Editing a nanobody against YafQ

The target is the mRNA interferase YafQ from an unclassified Candidatus Kentron: MTHLSSRAGNKQIKEHKRFRQDLKRVLSRGYPLGKLKTVVSLLLEAEPLQAAHRDHALKGHYTGARECHIAPDWLLVYRVQDDVLHLLRTGSHADLF

The starting nanobody, numbered sequentially along its chain: DVQLQESGGGLVQAGGSLRLSCAASGSILSFFEVGWWRQAPGKEREFVARIFLYFRTSLADSVKGRFTISIDSAENTLALQMNRLKPEDTAVYYCFASGDRQYWGQGTQVTVSS

Backbone model:
């Protein structure tokens, strides 16, 4: 299911269905949502992520997507395309790979 | 378990305003998405407005420019300011919150008379 969001600044957010499912799971584990909000805010403003986020391109079936660390074992998989920030996956390394 | 309670509904003439509130028993900031849906008699529930990750708002096209959604974190409430109301805005308005699962309020009736 795709949500349309109102435009703010330069980009829209599109949270994919699997991302919403992942998010429910990490929240049930008590992951701090504020850290995700901080990273998503930086990505929406196209601001550089800090080194600790270890932002990098992915390959394989995720070609065109990127991965960063919200926290040491909490990943965000995303793609920026046509001024849209696509939120694809989130969770621990074990959840995603 | 989270409880959501709407208030502020009622009868108003076309062109008028109402402000809906939704109180949460747990922290409203623990949800990745909060918002409002509405259901008119004989129709399916339809999206009205939401806030994603505390800051990204979306409104249905039919209410853009008339409705405003906001969070008051100090009061732990979600608000929907509804201006320039039309008879077609008549519906039961439901607060929702998405976290580990989806939570819904009981609904509050808004009736806009012509």
């Amino acid at each position: 299911m795709t949500h349309l969001s109102s435009r703010a600044g330069n980009k829209q957010i599109k949270e994919h269905k699997r991302f919403r499912q992942d998010l429910k799971r990490v929240l049930s584990r008590g992951y701090p949502l504020g850290k995700l909000k901080t990273v998503v805010s930086l990505l929406l403003e196209a601001e550089p992520l800090q080194a600790a986020h270890r932002d990098h391109a992915l390959k394989g079936h995720y070609t065109g997507a990127r991965e960063c660390h919200i926290a040491p074992d909490w990943l965000l998989v995303y793609r920026v395309q046509d001024d849209v920030l696509h939120l694809l996956r989130t969770g621990s390394h074990a959840d995603l790979f | 378990d989270v409880q959501l309670q709407e208030s502020g509904g009622g009868l108003v003439q076309a062109g008028g305003s109402l402000r809906l509130s939704c109180a949460a028993s747990g922290s409203i900031l623990s949800f990745f998405e909060v918002g409002w849906w509405r259901q008119a008699p004989g129709k399916e529930r339809e999206f009205v407005a939401r806030i994603f990750l505390y800051f990204r708002t979306s409104l249905a096209d039919s209410v853009k420019g008339r409705f405003t959604i906001s969070i008051d974190s100090a009061e732990n409430t979600l608000a929907l300011q509804m201006n320039r109301l039309k008879p077609e805005d008549t519906a039961v308005y439901y607060c929702f919150a998405s976290g580990d699962r989806q939570y819904w309020g009981q609904g509050t009736q808004v009736t806009v008379s012509s």

Every structure and binding outcome here comes from prediction, and none from measurement.

What happens if the nanobody's CDR1 takes F32->L/E33->K?

Result: The variant is predicted to bind far worse, and the starting design stays the baseline. There, F32 rests on target R20, L23, K24, L27 and L33, while E33 forms a salt bridge with target R20. The variant has no reliable placement. Losing the ring and putting lysine beside an arginine could each hurt, but the pair cannot separate them.

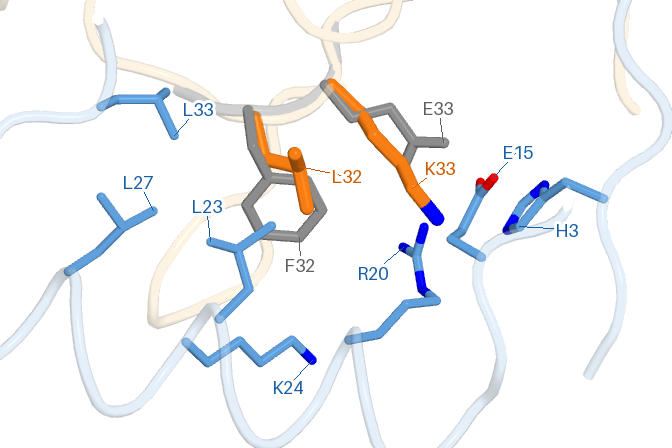
F32->L/E33->K is laid onto the earlier pose near target E15, R20, L23 and L27, with old side chains gray, new ones orange and target residues blue. Each close-up shows one of several predicted models, with close polar atoms joined by dashes; only those that persist from model to model count as bonds in the text.

How does F32->Y/Y54->R, spanning CDR1 and CDR2, compare?

Result: The predicted effect is neutral, so the baseline stands. Y32 keeps most of the phenylalanine's contacts and hydrogen-bonds to target R20, though it leaves K24. R54 lies against target L33 and K37 as the tyrosine did, and the binder's D100 loses target S28. Keeping a ring at 32 may be why the pair is tolerated.

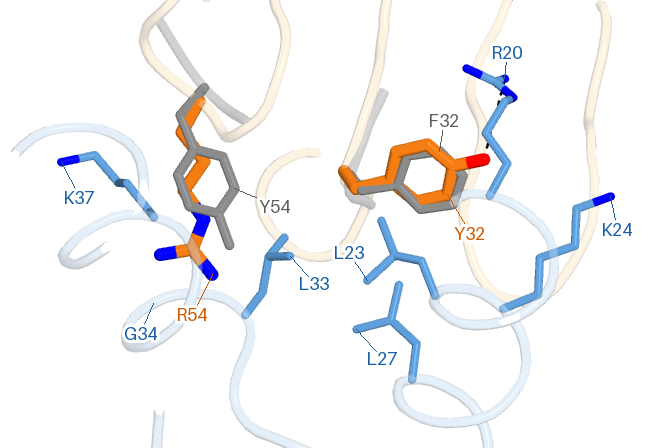
F32->Y/Y54->R is shown with target R20, L23, L27, L33 and K37.

What about L29->D/R56->Q, in the same two loops?

Result: This design is predicted to bind better and becomes the baseline. Position 29 only grazes the target before and after. R56 hydrogen-bonded to the backbone of target K11 and touched I13 and L44; Q56 bonds to the backbone of I13 and lies along strand residues Q12 and I13. The binder's L53 and Y54 lose target L33. Both edits make the binder less positive, which may suit a surface rich in lysine and arginine, but neither can be credited alone.

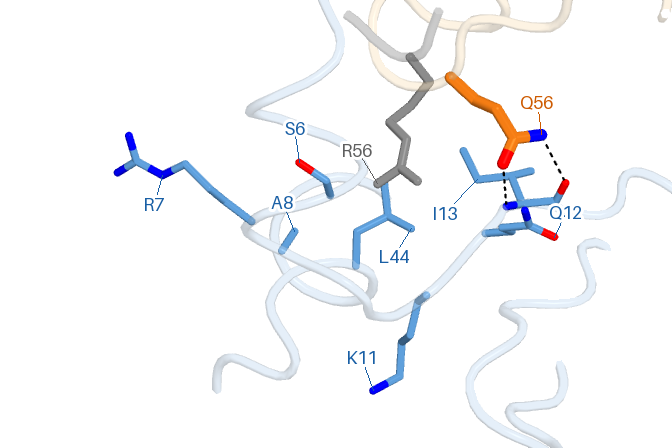
R56->Q is shown with target K11, Q12, I13 and L44.

What does F52->H do in CDR2?

Result: The predicted effect is strongly negative, and the edit is dropped. F52 sits on target strand residues I13, E15 and L87, whereas histidine yields no trustworthy pose. A smaller, more polar ring is probably a poor partner for the isoleucine and leucine.

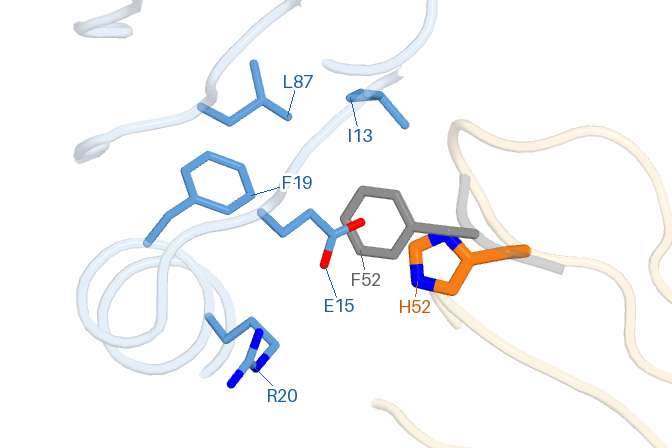
F52->H is shown with target I13, E15, F19 and L87.

And S30->R/L53->V, in CDR1 and CDR2?

Result: The pair is predicted to bind much worse and is set aside. S30 only brushes target L27 and L33, while L53 meets target V40 on a helix. The variant cannot be placed with confidence. Valine may fall short of V40, or arginine may add unwelcome bulk and charge.

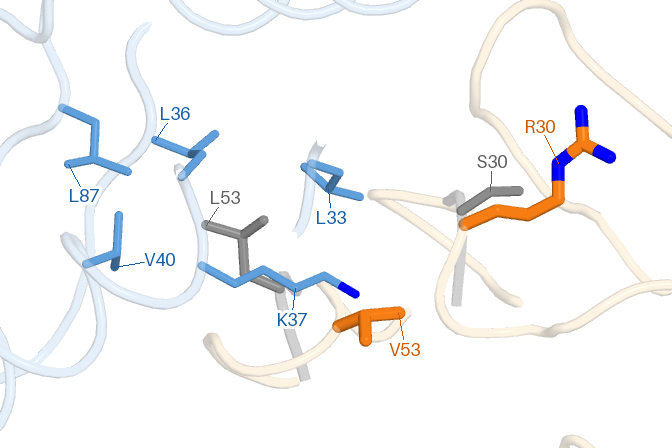
S30->R/L53->V is shown with target L33, L36, K37 and V40.

How do the neighbouring CDR2 edits F52->Y/L53->W fare?

Result: The predicted effect is heavily negative, leaving the baseline in place. W53 hydrogen-bonds to target E15 and spreads over F19, L23, L33, L36, K37, V40 and L87. But Y52 leaves the phenylalanine's site and merely skims target R20, and the binder's R50 loses its salt bridge to target E15. Extensive contact by one residue does not guarantee a better interface.

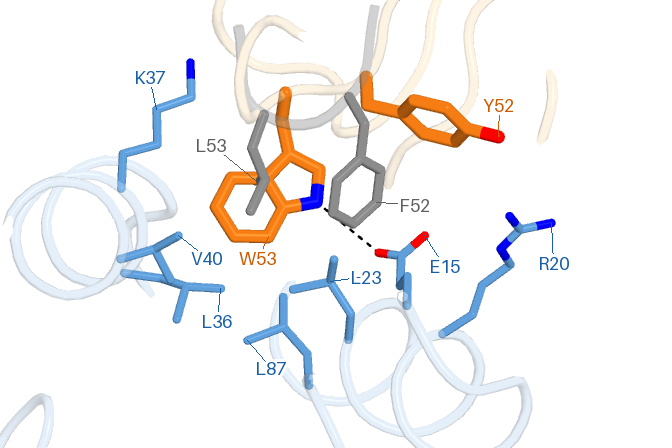
F52->Y/L53->W is shown with target E15, R20, L23, V40 and L87.

What does F52->Y do by itself?

Result: It too is predicted to bind far worse and is rejected. No dependable pose emerges, although the only addition is a hydroxyl. The site on target I13, E15 and L87 seems to need a wholly nonpolar ring, and this edit could account for the previous step's loss.

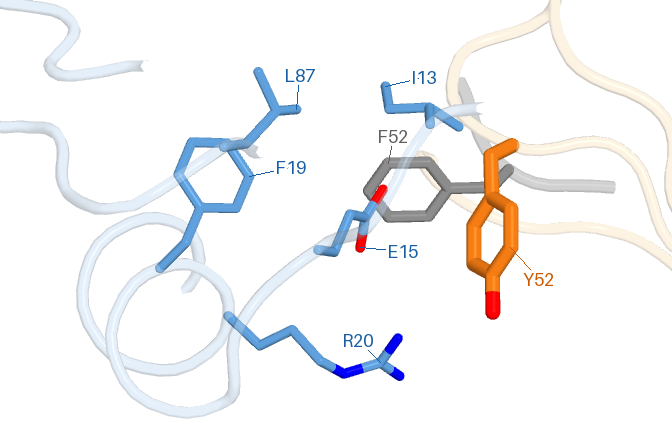
F52->Y is shown with target I13, E15, F19 and L87.

What follows from D29->Y/R50->L, in CDR1 and CDR2?

Result: Predicted binding is much worse, so neither edit stays. Y29 remains at the margin, just brushing target L33. R50 formed a salt bridge with target E15, which leucine cannot do, and L50 only grazes target R20. The lost bridge is the likelier cause, though the acid at 29 goes too.

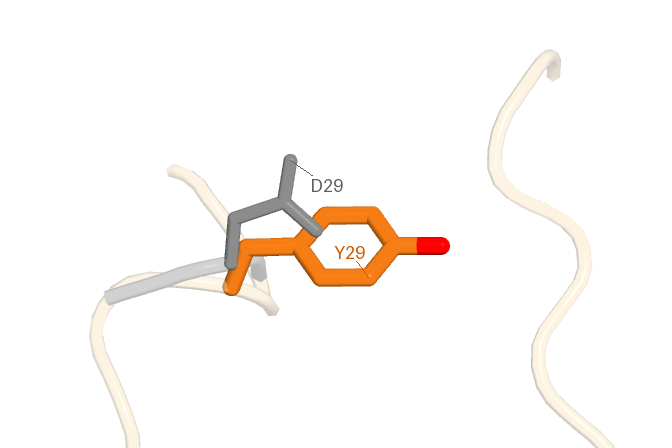
D29->Y is shown with no target residue close enough to draw.

How does CDR2 respond to L53->Q/F55->S?

Result: The predicted effect is sharply negative, and the baseline holds. L53 touched target V40, and F55 covered target I13, K37, V40, S41 and L44. With both made polar, no convincing pose remains, suggesting that this largely greasy patch needs nonpolar cover.

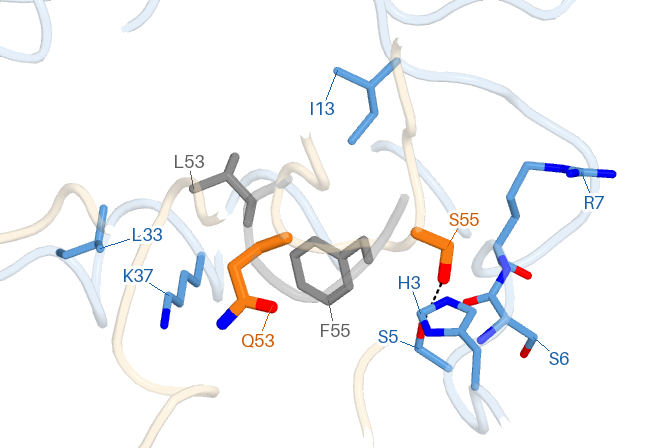
L53->Q/F55->S is shown with target I13, L33 and K37.

What if CDR1 carries D29->P/F32->G?

Result: The variant is predicted to bind far worse and is discarded. D29 was peripheral, but F32 lay across target L23, K24, L27 and L33, and glycine has no side chain to offer them. Proline may also reshape the loop, so the lack of a reliable pose could reflect either edit.

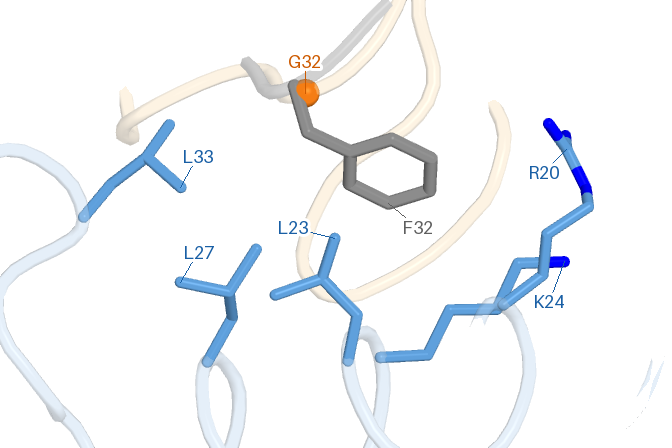
F32->G is laid onto the earlier pose beside target L23, K24, L27 and L33.

Where does S30->I/F52->K, in CDR1 and CDR2, lead?

Result: The predicted effect is strongly negative, and the baseline is unchanged. S30 contributed little contact, while lysine puts a charge where F52 met target I13 and L87. The complex cannot be modelled confidently. That fits the other polar replacements at 52, although I30 is not tested alone.

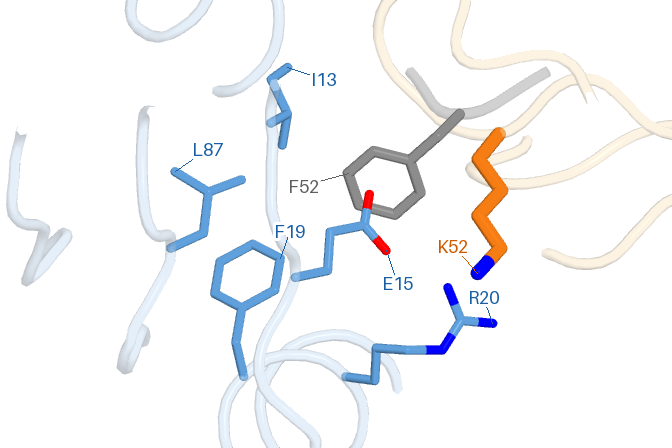
F52->K is shown with target I13, E15, F19 and L87.

What does the single CDR2 edit F55->W bring?

Result: It is predicted to bind worse and is not kept. Tryptophan still reaches target I13, S41 and L44 but gives up K37 and V40. The larger ring apparently sits less well against this helix.

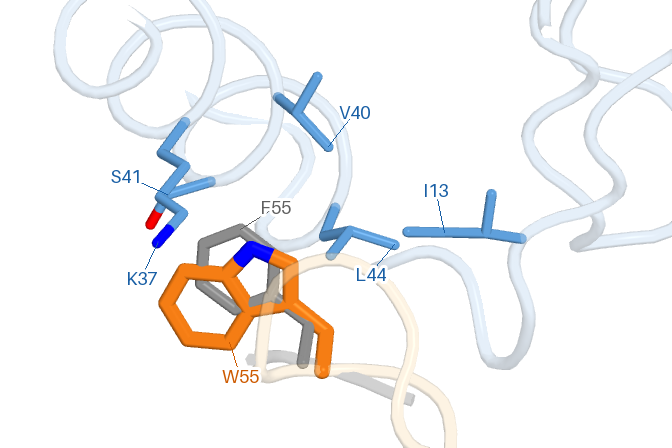
F55->W is shown with target I13, K37, V40, S41 and L44.

And F32->V alone, in CDR1?

Result: The predicted effect is large and negative, so F32 stays. Valine touches target L23, L27 and L33 but loses K24. Elsewhere, the binder's D100 gains target L27, and Q56 loses its backbone hydrogen bond. A small nonpolar group probably cannot fill the space that a ring occupies.

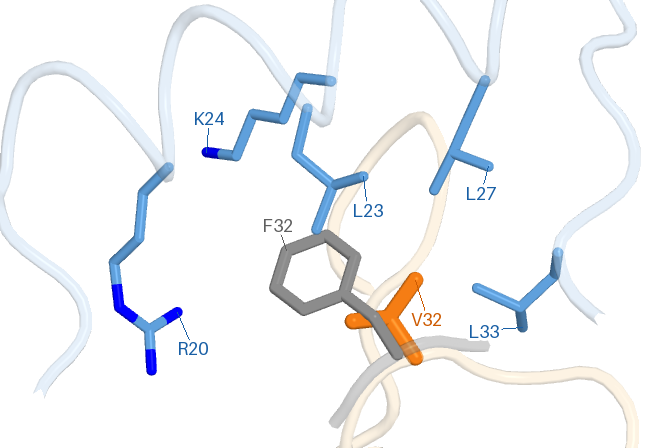
F32->V is shown with target L23, K24, L27 and L33.

What comes of reversing a CDR1 charge with E33->R?

Result: The variant is predicted to bind worse, and the baseline remains. E33 paired with target R20 while lying near the like-charged target E15. R33 does the opposite, bridging to E15 and pressing against R20. Since the binder's R50 already pairs with E15, an acid facing R20 is plausibly the more useful complement.

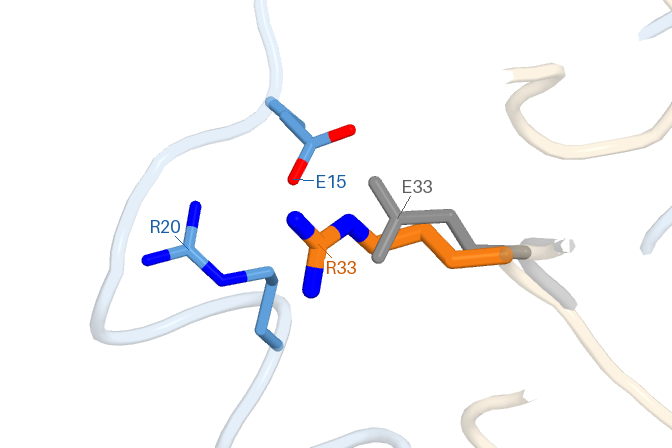
E33->R is shown with target E15 and R20.

How about L53->A/F55->I in CDR2?

Result: Predicted binding is far worse, and both edits are dropped. A53 loses target V40 and scarcely reaches K37, while I55 keeps only V40 from the phenylalanine's broad footprint. Nonpolar character alone seems insufficient here, with reach and shape also mattering.

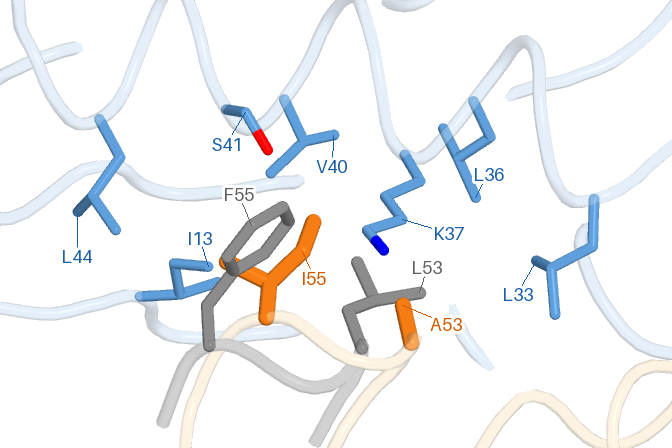
L53->A/F55->I is shown with target I13, K37, V40 and L44.

What does Q102->D do in CDR3?

Result: The predicted effect is positive, and this becomes the baseline. Q102 only skimmed target R20, whereas D102 forms a salt bridge with target K24 on the same helix. The edit stands alone, so the gain is its own, most likely through that charge pair.

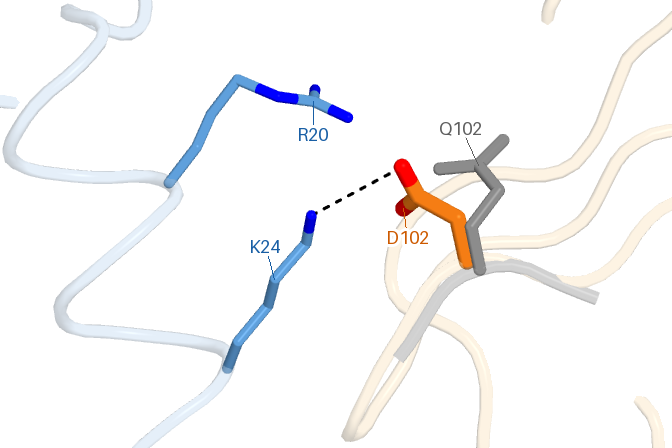
Q102->D is shown with target R20 and K24.

What about G99->I/D100->F, also in CDR3?

Result: The pair is predicted to bind worse and is left behind. Position 99 still just grazes target K24 and L27. F100 adds target L27 to the aspartate's contact with S28, while the binder's Q56 loses target Q12. The contacts do not clearly explain the decline; losing an acid or glycine's flexibility might.

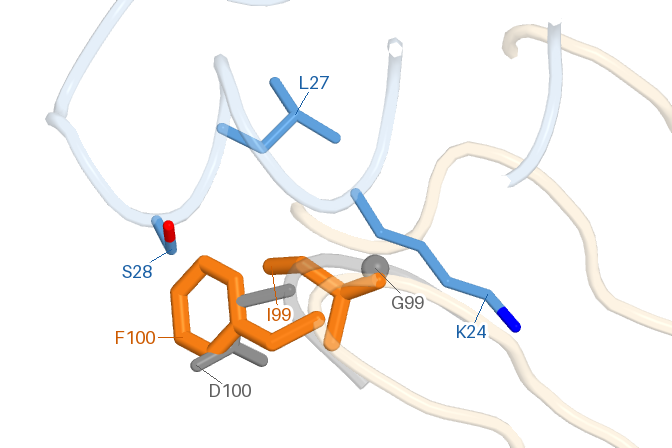
G99->I/D100->F is shown with target K24, L27 and S28.

How does F55->L/S98->A, across CDR2 and CDR3, turn out?

Result: It is predicted to bind better and becomes the baseline. L55 retains target I13, K37 and V40, and touches S41 where F55 in the preceding baseline touched L44. S98 brushed target R20 and K24, and A98 brushes only R20. Leucine may fit the helix more comfortably, but these small shifts do not reveal which edit helps.

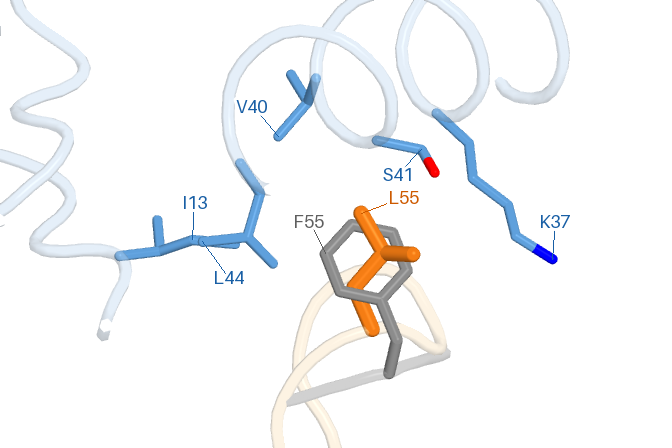
F55->L is shown with target I13, K37, V40, S41 and L44.

The best design carries L29->D/F55->L/R56->Q/S98->A/Q102->D. It has a confidently modelled interface and is predicted to bind far better than the start: DVQLQESGGGLVQAGGSLRLSCAASGSIDSFFEVGWWRQAPGKEREFVARIFLYLQTSLADSVKGRFTISIDSAENTLALQMNRLKPEDTAVYYCFAAGDRDYWGQGTQVTVSS

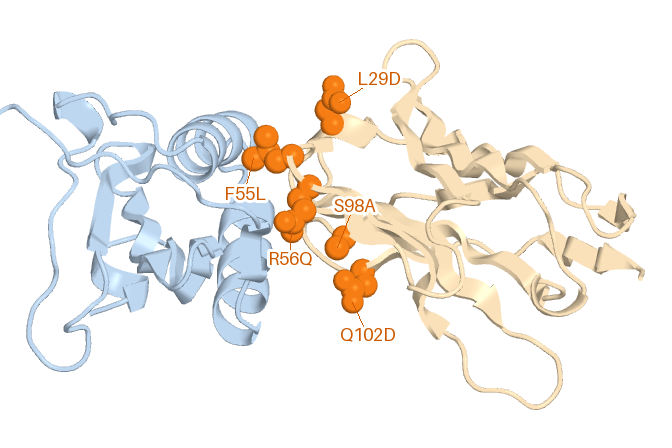
The final complex shows the target in pale blue and the binder in pale orange, with side chains that differ from the start as orange spheres.

So what does this target want from a binder? The predictions favor a large ring at binder position 32, against target L23, K24, L27 and L33, and specifically phenylalanine at 52, against target I13, E15 and L87. They favor nonpolar cover for the helix bearing target K37 and V40, with leucine at 53 and leucine or phenylalanine at 55.

Around this core, they favor matched charges: binder E33 with target R20, binder R50 with target E15, and binder D102 with target K24. Binder Q56 along the target strand, D29 and A98 belong to favored pairs of edits, though their separate contributions are unknown.

The predictions argue against a small residue at 32, polar groups at 52, a positive charge at 33 and tryptophan at 55. Less directly, they also discourage removing R50, or making 53 and 55 both polar or both smaller.